Editing an antibody Fv against an Aggregatibacter UPF0033 protein

The starting design is an antibody Fv modelled against helices and neighboring loops of a UPF0033 domain-containing protein from Aggregatibacter.

Target sequence: MEYQLDTREYRCPLPLLMTKNAVNTLAPNDVLTVWLATESDIEDFRLFCEAQQLFIDFEDQAQRILKIKKKCE

Starting design: VH: EVQLVQSGAEVKKPGESLKISCKGSGYSSTVYWIGWVRQMPGKGLEWMGLILMISGRTEYSPSFQGQVTISADKSITTAYLQWSSLKASDTAMYYCARQDFDGYNVAQSWGQGTLVTVSS VL: DIVMTQTPLSSPVTLGQPASISCRSSQSLLLDGLYNMLSWLQQRPGQPPRLLIYEASNRASGVPDRFSGSGAGTDFTLKISRVEAEDVGVYYCMQGYQTPFTFGGGTKVEIK

Predicted starting complex, target first:
């Protein structure tokens, strides 16, 4: 399944916190597309994903889009 | 259970530097924020800024930008608040607080406070 | 910055009677149409603040059920159904919607 989370209207700390809460509902192979707020630092999201055993399936820094996926079990 | 333990009370003179600490325990994750809050004698609460522990990135209240430095050592789960040159007006109680990782629970846990007294 | 306006400044109350504290924000605290990013804190004399209510209406762990929060958007209320001696202190609302996080001015609850 693919899900979308638009954080562009929000400021620190909400974009990352909203992403954290959203990934908790993902099943294996679900994809969460995150639209990053202008002020968000993409490196924080990379570190978050590493810490949560998620991986970034797709990243477009110019359009500020991440696609985050749970690892297959 | 999350616990935040702050460094002890400080008595300083104007112009001296100071670094106070907030050590956390009981965390299951490294993705959390620690905030610092000032309470001047007899006054309300003022948010000073926060730090994302995993990255070290900070956000300051405009009132405190350039006045203090927030930093962290995530290897010992400790956040710091630091002044390069204290003023008498820095006399206050300083609290650290953690935003809860589960849900939208802001300031779930609070440190016991560090009293900083700067003689004028 | 989001301005938090809290009333009353002081709430002297007879033991066992209810208390009600109001908090108004200068803009909506409603996240994603679902979550009101408003917390209530209690600060007893000589103690650090303690979280009572988060997301406007959810009691934090260990908080007695005589404390309840309500409201949405810009208008929020904390109620204590029966004030006990241990409830003396200052209560703050705090918005967690965006930085800089901001607090209401506080309401002192005391026994008259």
């Amino acid at each position: 399944m693919e899900y979308q989370l638009d954080t562009r209207e929000y400021r620190c700390p909400l974009p990352l916190l909203m992403t954290k809460n959203a990934v908790n509902t993902l099943a294996p192979n679900d994809v969460l597309t995150v639209w990053l707020a202008t002020e968000s630092d993409i490196e924080d999201f990379r570190l978050f994903c590493e810490a949560q055993q998620l991986f970034i399936d797709f990243e477009d820094q110019a359009q500020r889009i991440l696609k985050i996926k749970k690892k297959c079990e | 259970e999350v616990q935040l333990v702050q460094s002890g009370a400080e008595v300083k003179k104007p112009g001296e530097s100071l670094k106070i600490s907030c050590k956390g325990s009981g965390y299951s994750s490294t993705v959390y924020w620690i905030g610092w809050v000032r309470q001047m004698p007899g006054k309300g609460l003022e948010w000073m800024g926060l730090i994302l522990m995993i990255s070290g990135r900070t956000e300051y209240s405009p009132s405190f930008q350039g006045q203090v430095t927030i930093s962290a050592d995530k290897s010992i789960t400790t956040a710091y608040l630091q002044w390069s040159s204290l003023k008498a007006s820095d006399t206050a109680m300083y609290y650290c607080a953690r935003q809860d990782f589960d849900g939208y629970n802001v300031a779930q846990s609070w440190g016991q406070g560090t009293l900083v007294t700067v003689s004028s | 910055d989001i301005v938090m306006t809290q009333t009353p400044l002081s709430s002297p109350v007879t033991l066992g009677q209810p208390a009600s504290i109001s908090c108004r924000s200068s803009q909506s605290l409603l996240l994603d149409g679902l979550y009101n990013m408003l917390s209530w804190l209690q600060q007893r004399p000589g103690q650090p603040p303690r979280l009572l209510i988060y997301e406007a209406s959810n009691r934090a762990s260990g908080v007695p059920d005589r404390f309840s929060g309500s409201g949405a958007g810009t208008d929020f209320t904390l109620k204590i159904s029966r004030v006990e001696a241990e409830d003396v202190g200052v209560y703050y609302c705090m918005q967690g919607y965006q930085t800089p996080f901001t607090f209401g001015g506080g309401t002192k609850v005391e026994i008259k």

Residues are numbered sequentially along each chain, with binder residues marked VH or VL. The VH loops meet the target's hydrophobic Leu16, Leu17, Leu47 and Phe48, its acidic Asp41 and Asp44, and its Lys20 and Asn21. The VL loops cover the target from Tyr10 to Leu14, along with Met18. All structures and effects described here come from computation, and none was measured by experiment.

What does VH Phe101→Leu do, in CDR-H3, where the ring rests against target Lys20?

Prediction: The design is expected to be a stronger binder and becomes the running best. Leucine keeps the contact with target Lys20 and adds Leu16, Leu17 and Phe48, although VH Tyr104 loses its hydrogen bond to target Asn21. A branched side chain probably fits this hydrophobic patch better than a flat ring.

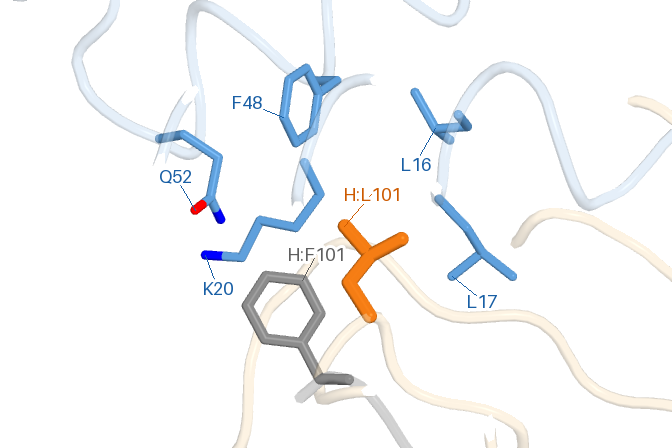
VH Phe101→Leu, with the old side chain gray, the new one orange, and target Leu16, Leu17, Lys20 and Phe48 blue. These views use one predicted model apiece and draw its polar contacts as dashes; the text counts only contacts that most of the models share.

In CDR-H2, VH Ile54 touches target Leu47. How does VH Ile54→Leu fare?

Prediction: The calculation disfavors it, so isoleucine stays. Leucine reaches target Phe48 as well as Leu47, but VH Trp33 loses target Leu17 and VH Leu101 loses target Leu16. The altered branching may unsettle nearby packing.

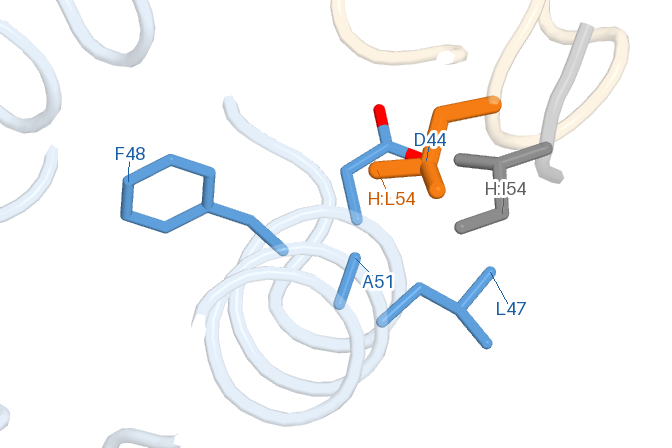
VH Ile54→Leu beside target Leu47 and Phe48.

What about VH Trp33→Tyr, in CDR-H1, where tryptophan lies against target Pro13, Leu16 and Leu17?

Prediction: The edit is computed to be about neutral and is not kept. Tyrosine touches target Cys12 and Pro13 and gives up both leucines. New hydrogen bonds elsewhere, including one from the VH Gly103 backbone to target Asn21, may compensate.

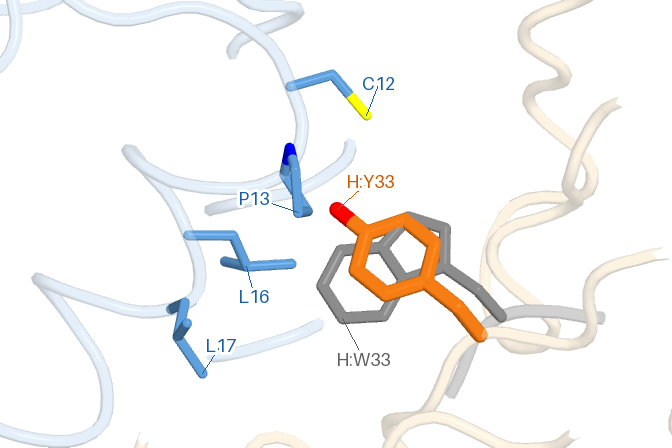
VH Trp33→Tyr with target Cys12, Pro13, Leu16 and Leu17.

VH Gly103 only grazes target Leu17, as VL Met37 does target Leu14. What follows from VH Gly103→Phe/VL Met37→Phe?

Prediction: The pair brings a predicted gain and is carried forward. VH Phe103 meets target Leu17, Met18 and Asn21, while VL Phe37 settles against target Leu14. The VH Leu101 backbone also gains a hydrogen bond to target Lys20. The rings plausibly fill space along the helix, though their contributions cannot be separated.

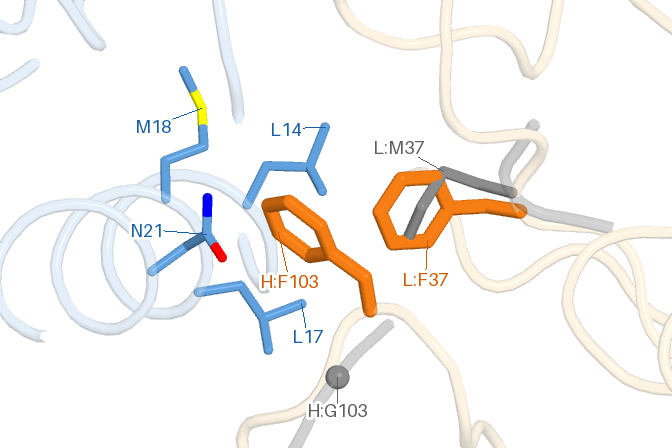
VH Gly103→Phe/VL Met37→Phe with target Leu14, Leu17, Met18 and Asn21.

With those rings in place, VH Ile54 still touches target Leu47. What does VH Ile54→Leu do now?

Prediction: This design is expected to be a much weaker binder and is set aside. Leucine again adds target Phe48, while VH Leu52 loses target Leu16. Predicted losses in both backgrounds suggest that isoleucine's shape matters more than the added contact.

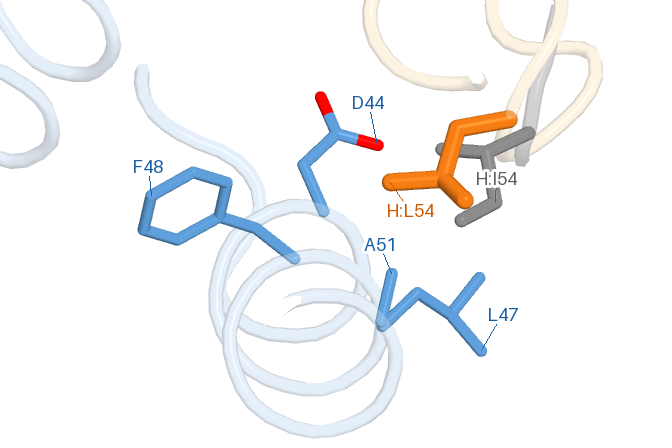
VH Ile54→Leu near target Asp44, Leu47, Phe48 and Ala51.

How does VH Val31→Leu fare, where valine sits against target Phe48?

Prediction: It is computed to be strongly unfavorable, and valine remains. Leucine keeps target Phe48 and adds Gln52, and VH Asp102 forms a salt bridge with target Lys20. However, VH Trp33 and VH Leu52 both lose target Leu16, and VH Leu101 loses its backbone hydrogen bond. The longer side chain may shift how the loops sit.

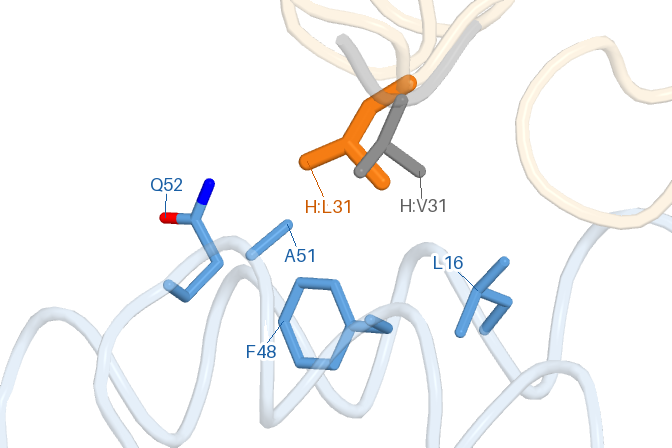
VH Val31→Leu with target Leu16, Phe48 and Gln52.

VH Arg57 touches target Asp41 and forms a salt bridge with Asp44, while VH Asp100 hardly reaches target Leu17. What is the effect of VH Arg57→Asn/VH Asp100→Arg?

Prediction: There is a predicted loss, and neither edit is kept. VH Asn57 hydrogen-bonds to both aspartates, VH Arg100 finds no lasting contact, and VH Phe103 loses target Leu17 and Asn21. Removing positive charge beside the acidic patch could be responsible, but so could reversing a charge in CDR-H3.

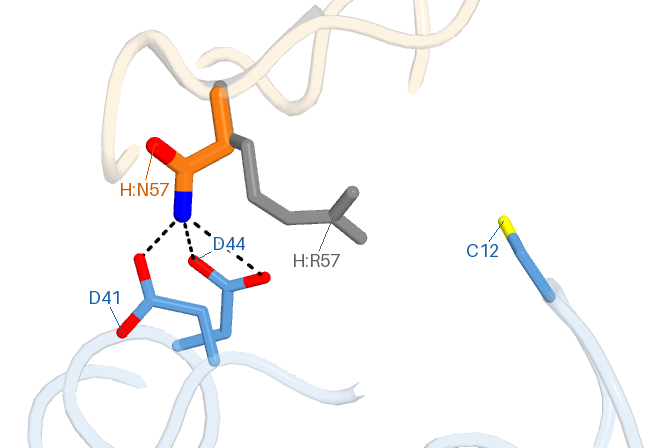
VH Arg57→Asn with target Cys12, Asp41 and Asp44.

In the running best, VH Trp33 touches target Cys12, Pro13, Leu16 and Leu17, and VH Tyr104 has no consistent target partner. What comes of VH Trp33→Tyr/VH Tyr104→Asn?

Prediction: The calculation favors this design, which becomes the running best. VH Asn104 touches target Leu17 and hydrogen-bonds to Lys20. VH Tyr33 keeps only target Pro13, and VH Phe103 loses target Leu17 and Asn21. Since VH Trp33→Tyr alone is about neutral, the asparagine is the likelier source of the gain, though that comparison uses an earlier background.

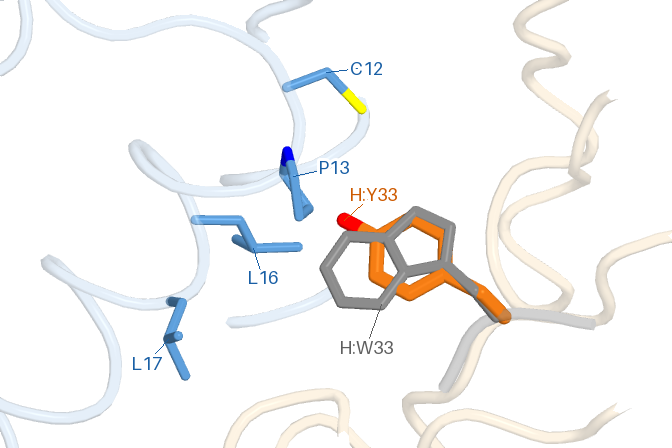
VH Trp33→Tyr beside target Cys12, Pro13, Leu16 and Leu17.

What happens with VH Tyr33→Val, which replaces the ring lying on target Pro13?

Prediction: A large predicted loss follows, so tyrosine stays. Valine makes no stable contact with the target. It is probably too short to cover the proline, as both tyrosine and tryptophan do.

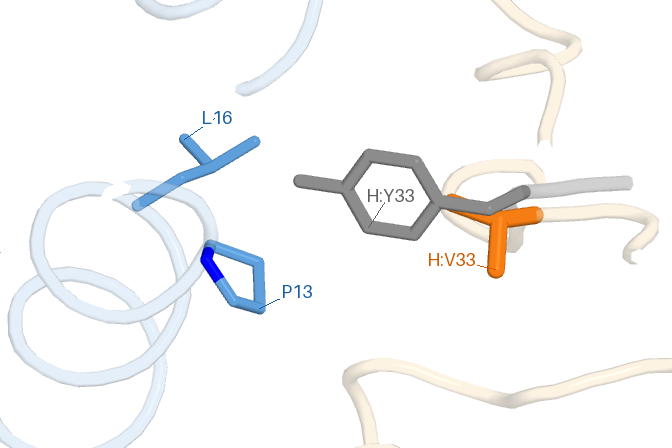
VH Tyr33→Val with target Pro13 and Leu16.

VH Leu101 touches target Leu16, Leu17, Lys20 and Phe48, VH Asn104 touches target Leu17, and both hydrogen-bond to Lys20. How does VH Leu101→Ile/VH Asn104→Leu compare?

Prediction: The pair is strongly disfavored by the calculation and is dropped. VH Ile101 loses target Leu17, VH Leu104 has no lasting contact, and both hydrogen bonds disappear. VH Phe103 regains target Leu17 and Asn21, which apparently cannot make up for this. Either edit could be the main cause.

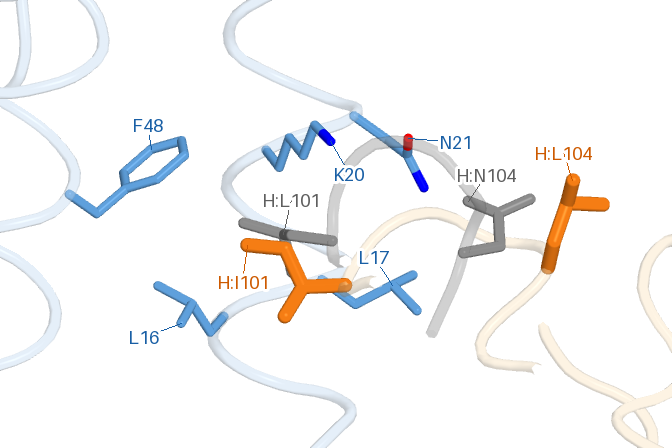
VH Leu101→Ile/VH Asn104→Leu with target Leu16, Leu17, Lys20, Asn21 and Phe48.

VL Leu31 rests against target Tyr10, Leu14 and Met18, and VL Gly96 just brushes target Pro13. What does VL Leu31→Arg/VL Gly96→Ala do?

Prediction: The design is expected to be a weaker binder and is not kept. VL Arg31 loses target Tyr10, VL Ala96 still only brushes target Pro13, and some CDR-H3 contacts lapse. A charged side chain may suit this hydrophobic surface poorly, though the alanine could also contribute.

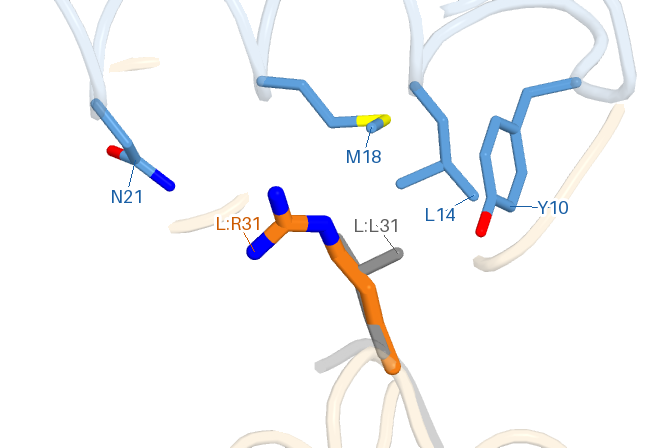
VL Leu31→Arg with target Tyr10, Leu14 and Met18.

And VL Tyr97→Ile, in CDR-L3, where the ring touches target Leu14?

Prediction: The edit is computed to be unfavorable, leaving the running best unchanged. Isoleucine still touches target Leu14, so the local contacts do not explain the result. The cost may be indirect, as VH Leu101 loses target Lys20 and Phe48.

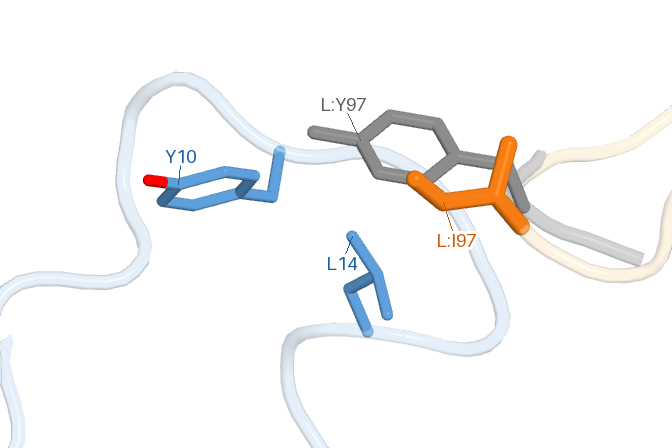
VL Tyr97→Ile with target Tyr10 and Leu14.

VH Tyr33 covers target Pro13, and VL Gln98 lies along target Arg11. What results from VH Tyr33→His/VL Gln98→Asp?

Prediction: The predicted loss is large, and both edits are discarded. VL Asp98 gains a salt bridge to target Arg11, but VH His33 scarcely reaches target Pro13, and VH Leu101 loses packing against target Lys20 and Phe48. Poor coverage of the proline would agree with the valine result, although the histidine is not tested alone.

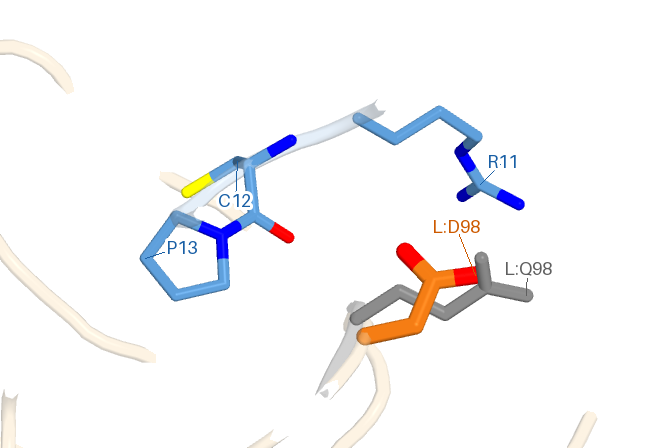
VL Gln98→Asp with target Arg11, Cys12 and Pro13.

How does VH Ile54→Tyr fare at the contact with target Leu47?

Prediction: The calculation strongly disfavors it, and isoleucine is retained. Tyrosine only skims target Leu47. Together with the leucine results, this suggests a site suited to a compact, beta-branched side chain.

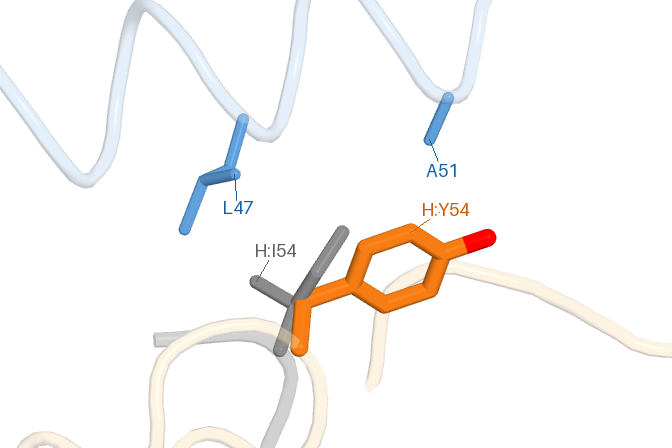
VH Ile54→Tyr with target Leu47 and Ala51.

What does VH Arg57→Lys do, where arginine touches target Asp41 and forms a salt bridge with Asp44?

Prediction: Computed binding is essentially unchanged, and arginine stays. Lysine touches only target Asp44, without a salt bridge. That particular bridge therefore seems dispensable, at least while a positive charge remains nearby.

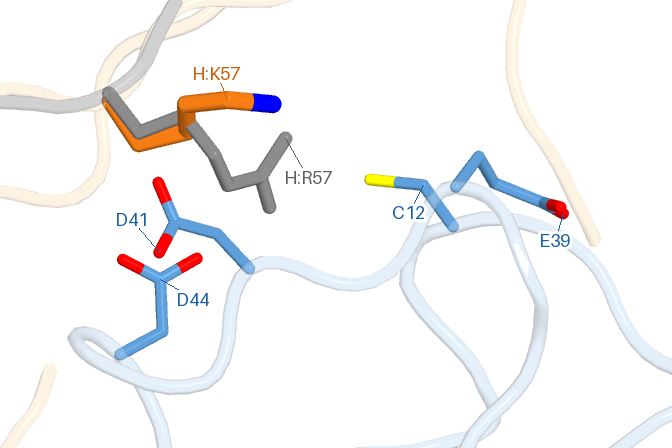
VH Arg57→Lys with target Glu39, Asp41 and Asp44.

The best design overall carries VH Trp33→Tyr/VH Phe101→Leu/VH Gly103→Phe/VH Tyr104→Asn/VL Met37→Phe. It is expected to be a much stronger binder than the starting design, and its interface is predicted with confidence.

Final design: VH: EVQLVQSGAEVKKPGESLKISCKGSGYSSTVYYIGWVRQMPGKGLEWMGLILMISGRTEYSPSFQGQVTISADKSITTAYLQWSSLKASDTAMYYCARQDLDFNNVAQSWGQGTLVTVSS VL: DIVMTQTPLSSPVTLGQPASISCRSSQSLLLDGLYNFLSWLQQRPGQPPRLLIYEASNRASGVPDRFSGSGAGTDFTLKISRVEAEDVGVYYCMQGYQTPFTFGGGTKVEIK

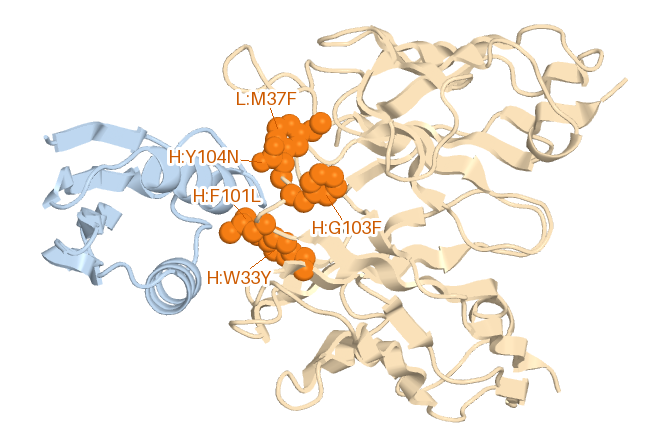
The final complex, with the target pale blue, the binder pale orange, and side chains that differ from the start as orange spheres.

Against this target, the predictions favor closely fitted hydrophobic side chains. These are leucine at VH 101 against target Leu16, Leu17 and Phe48, valine at VH 31 against target Phe48, isoleucine at VH 54 against target Leu47, and tyrosine or tryptophan at VH 33 over target Pro13. Around target Leu14, they favor VL Tyr97 and, on the evidence of paired edits, VL Leu31 and VL Phe37. VH Phe103 belongs to a favored pair but has no firm contact in the final model, so its role is uncertain.

Among polar contacts, the favored design hydrogen-bonds to target Lys20 through VH Asn104 and the VH Leu101 backbone, and either arginine or lysine serves at VH 57 beside target Asp44. Hydrogen bonds from VH Ser55 to target Asp44 and from VL Thr99 to target Arg11 and Cys12 also remain, though no edit tests them. The predictions argue against lengthening VH 31, placing leucine or tyrosine at VH 54, shrinking VH 33 below tyrosine, or accepting a new salt bridge at the expense of the existing hydrophobic fit.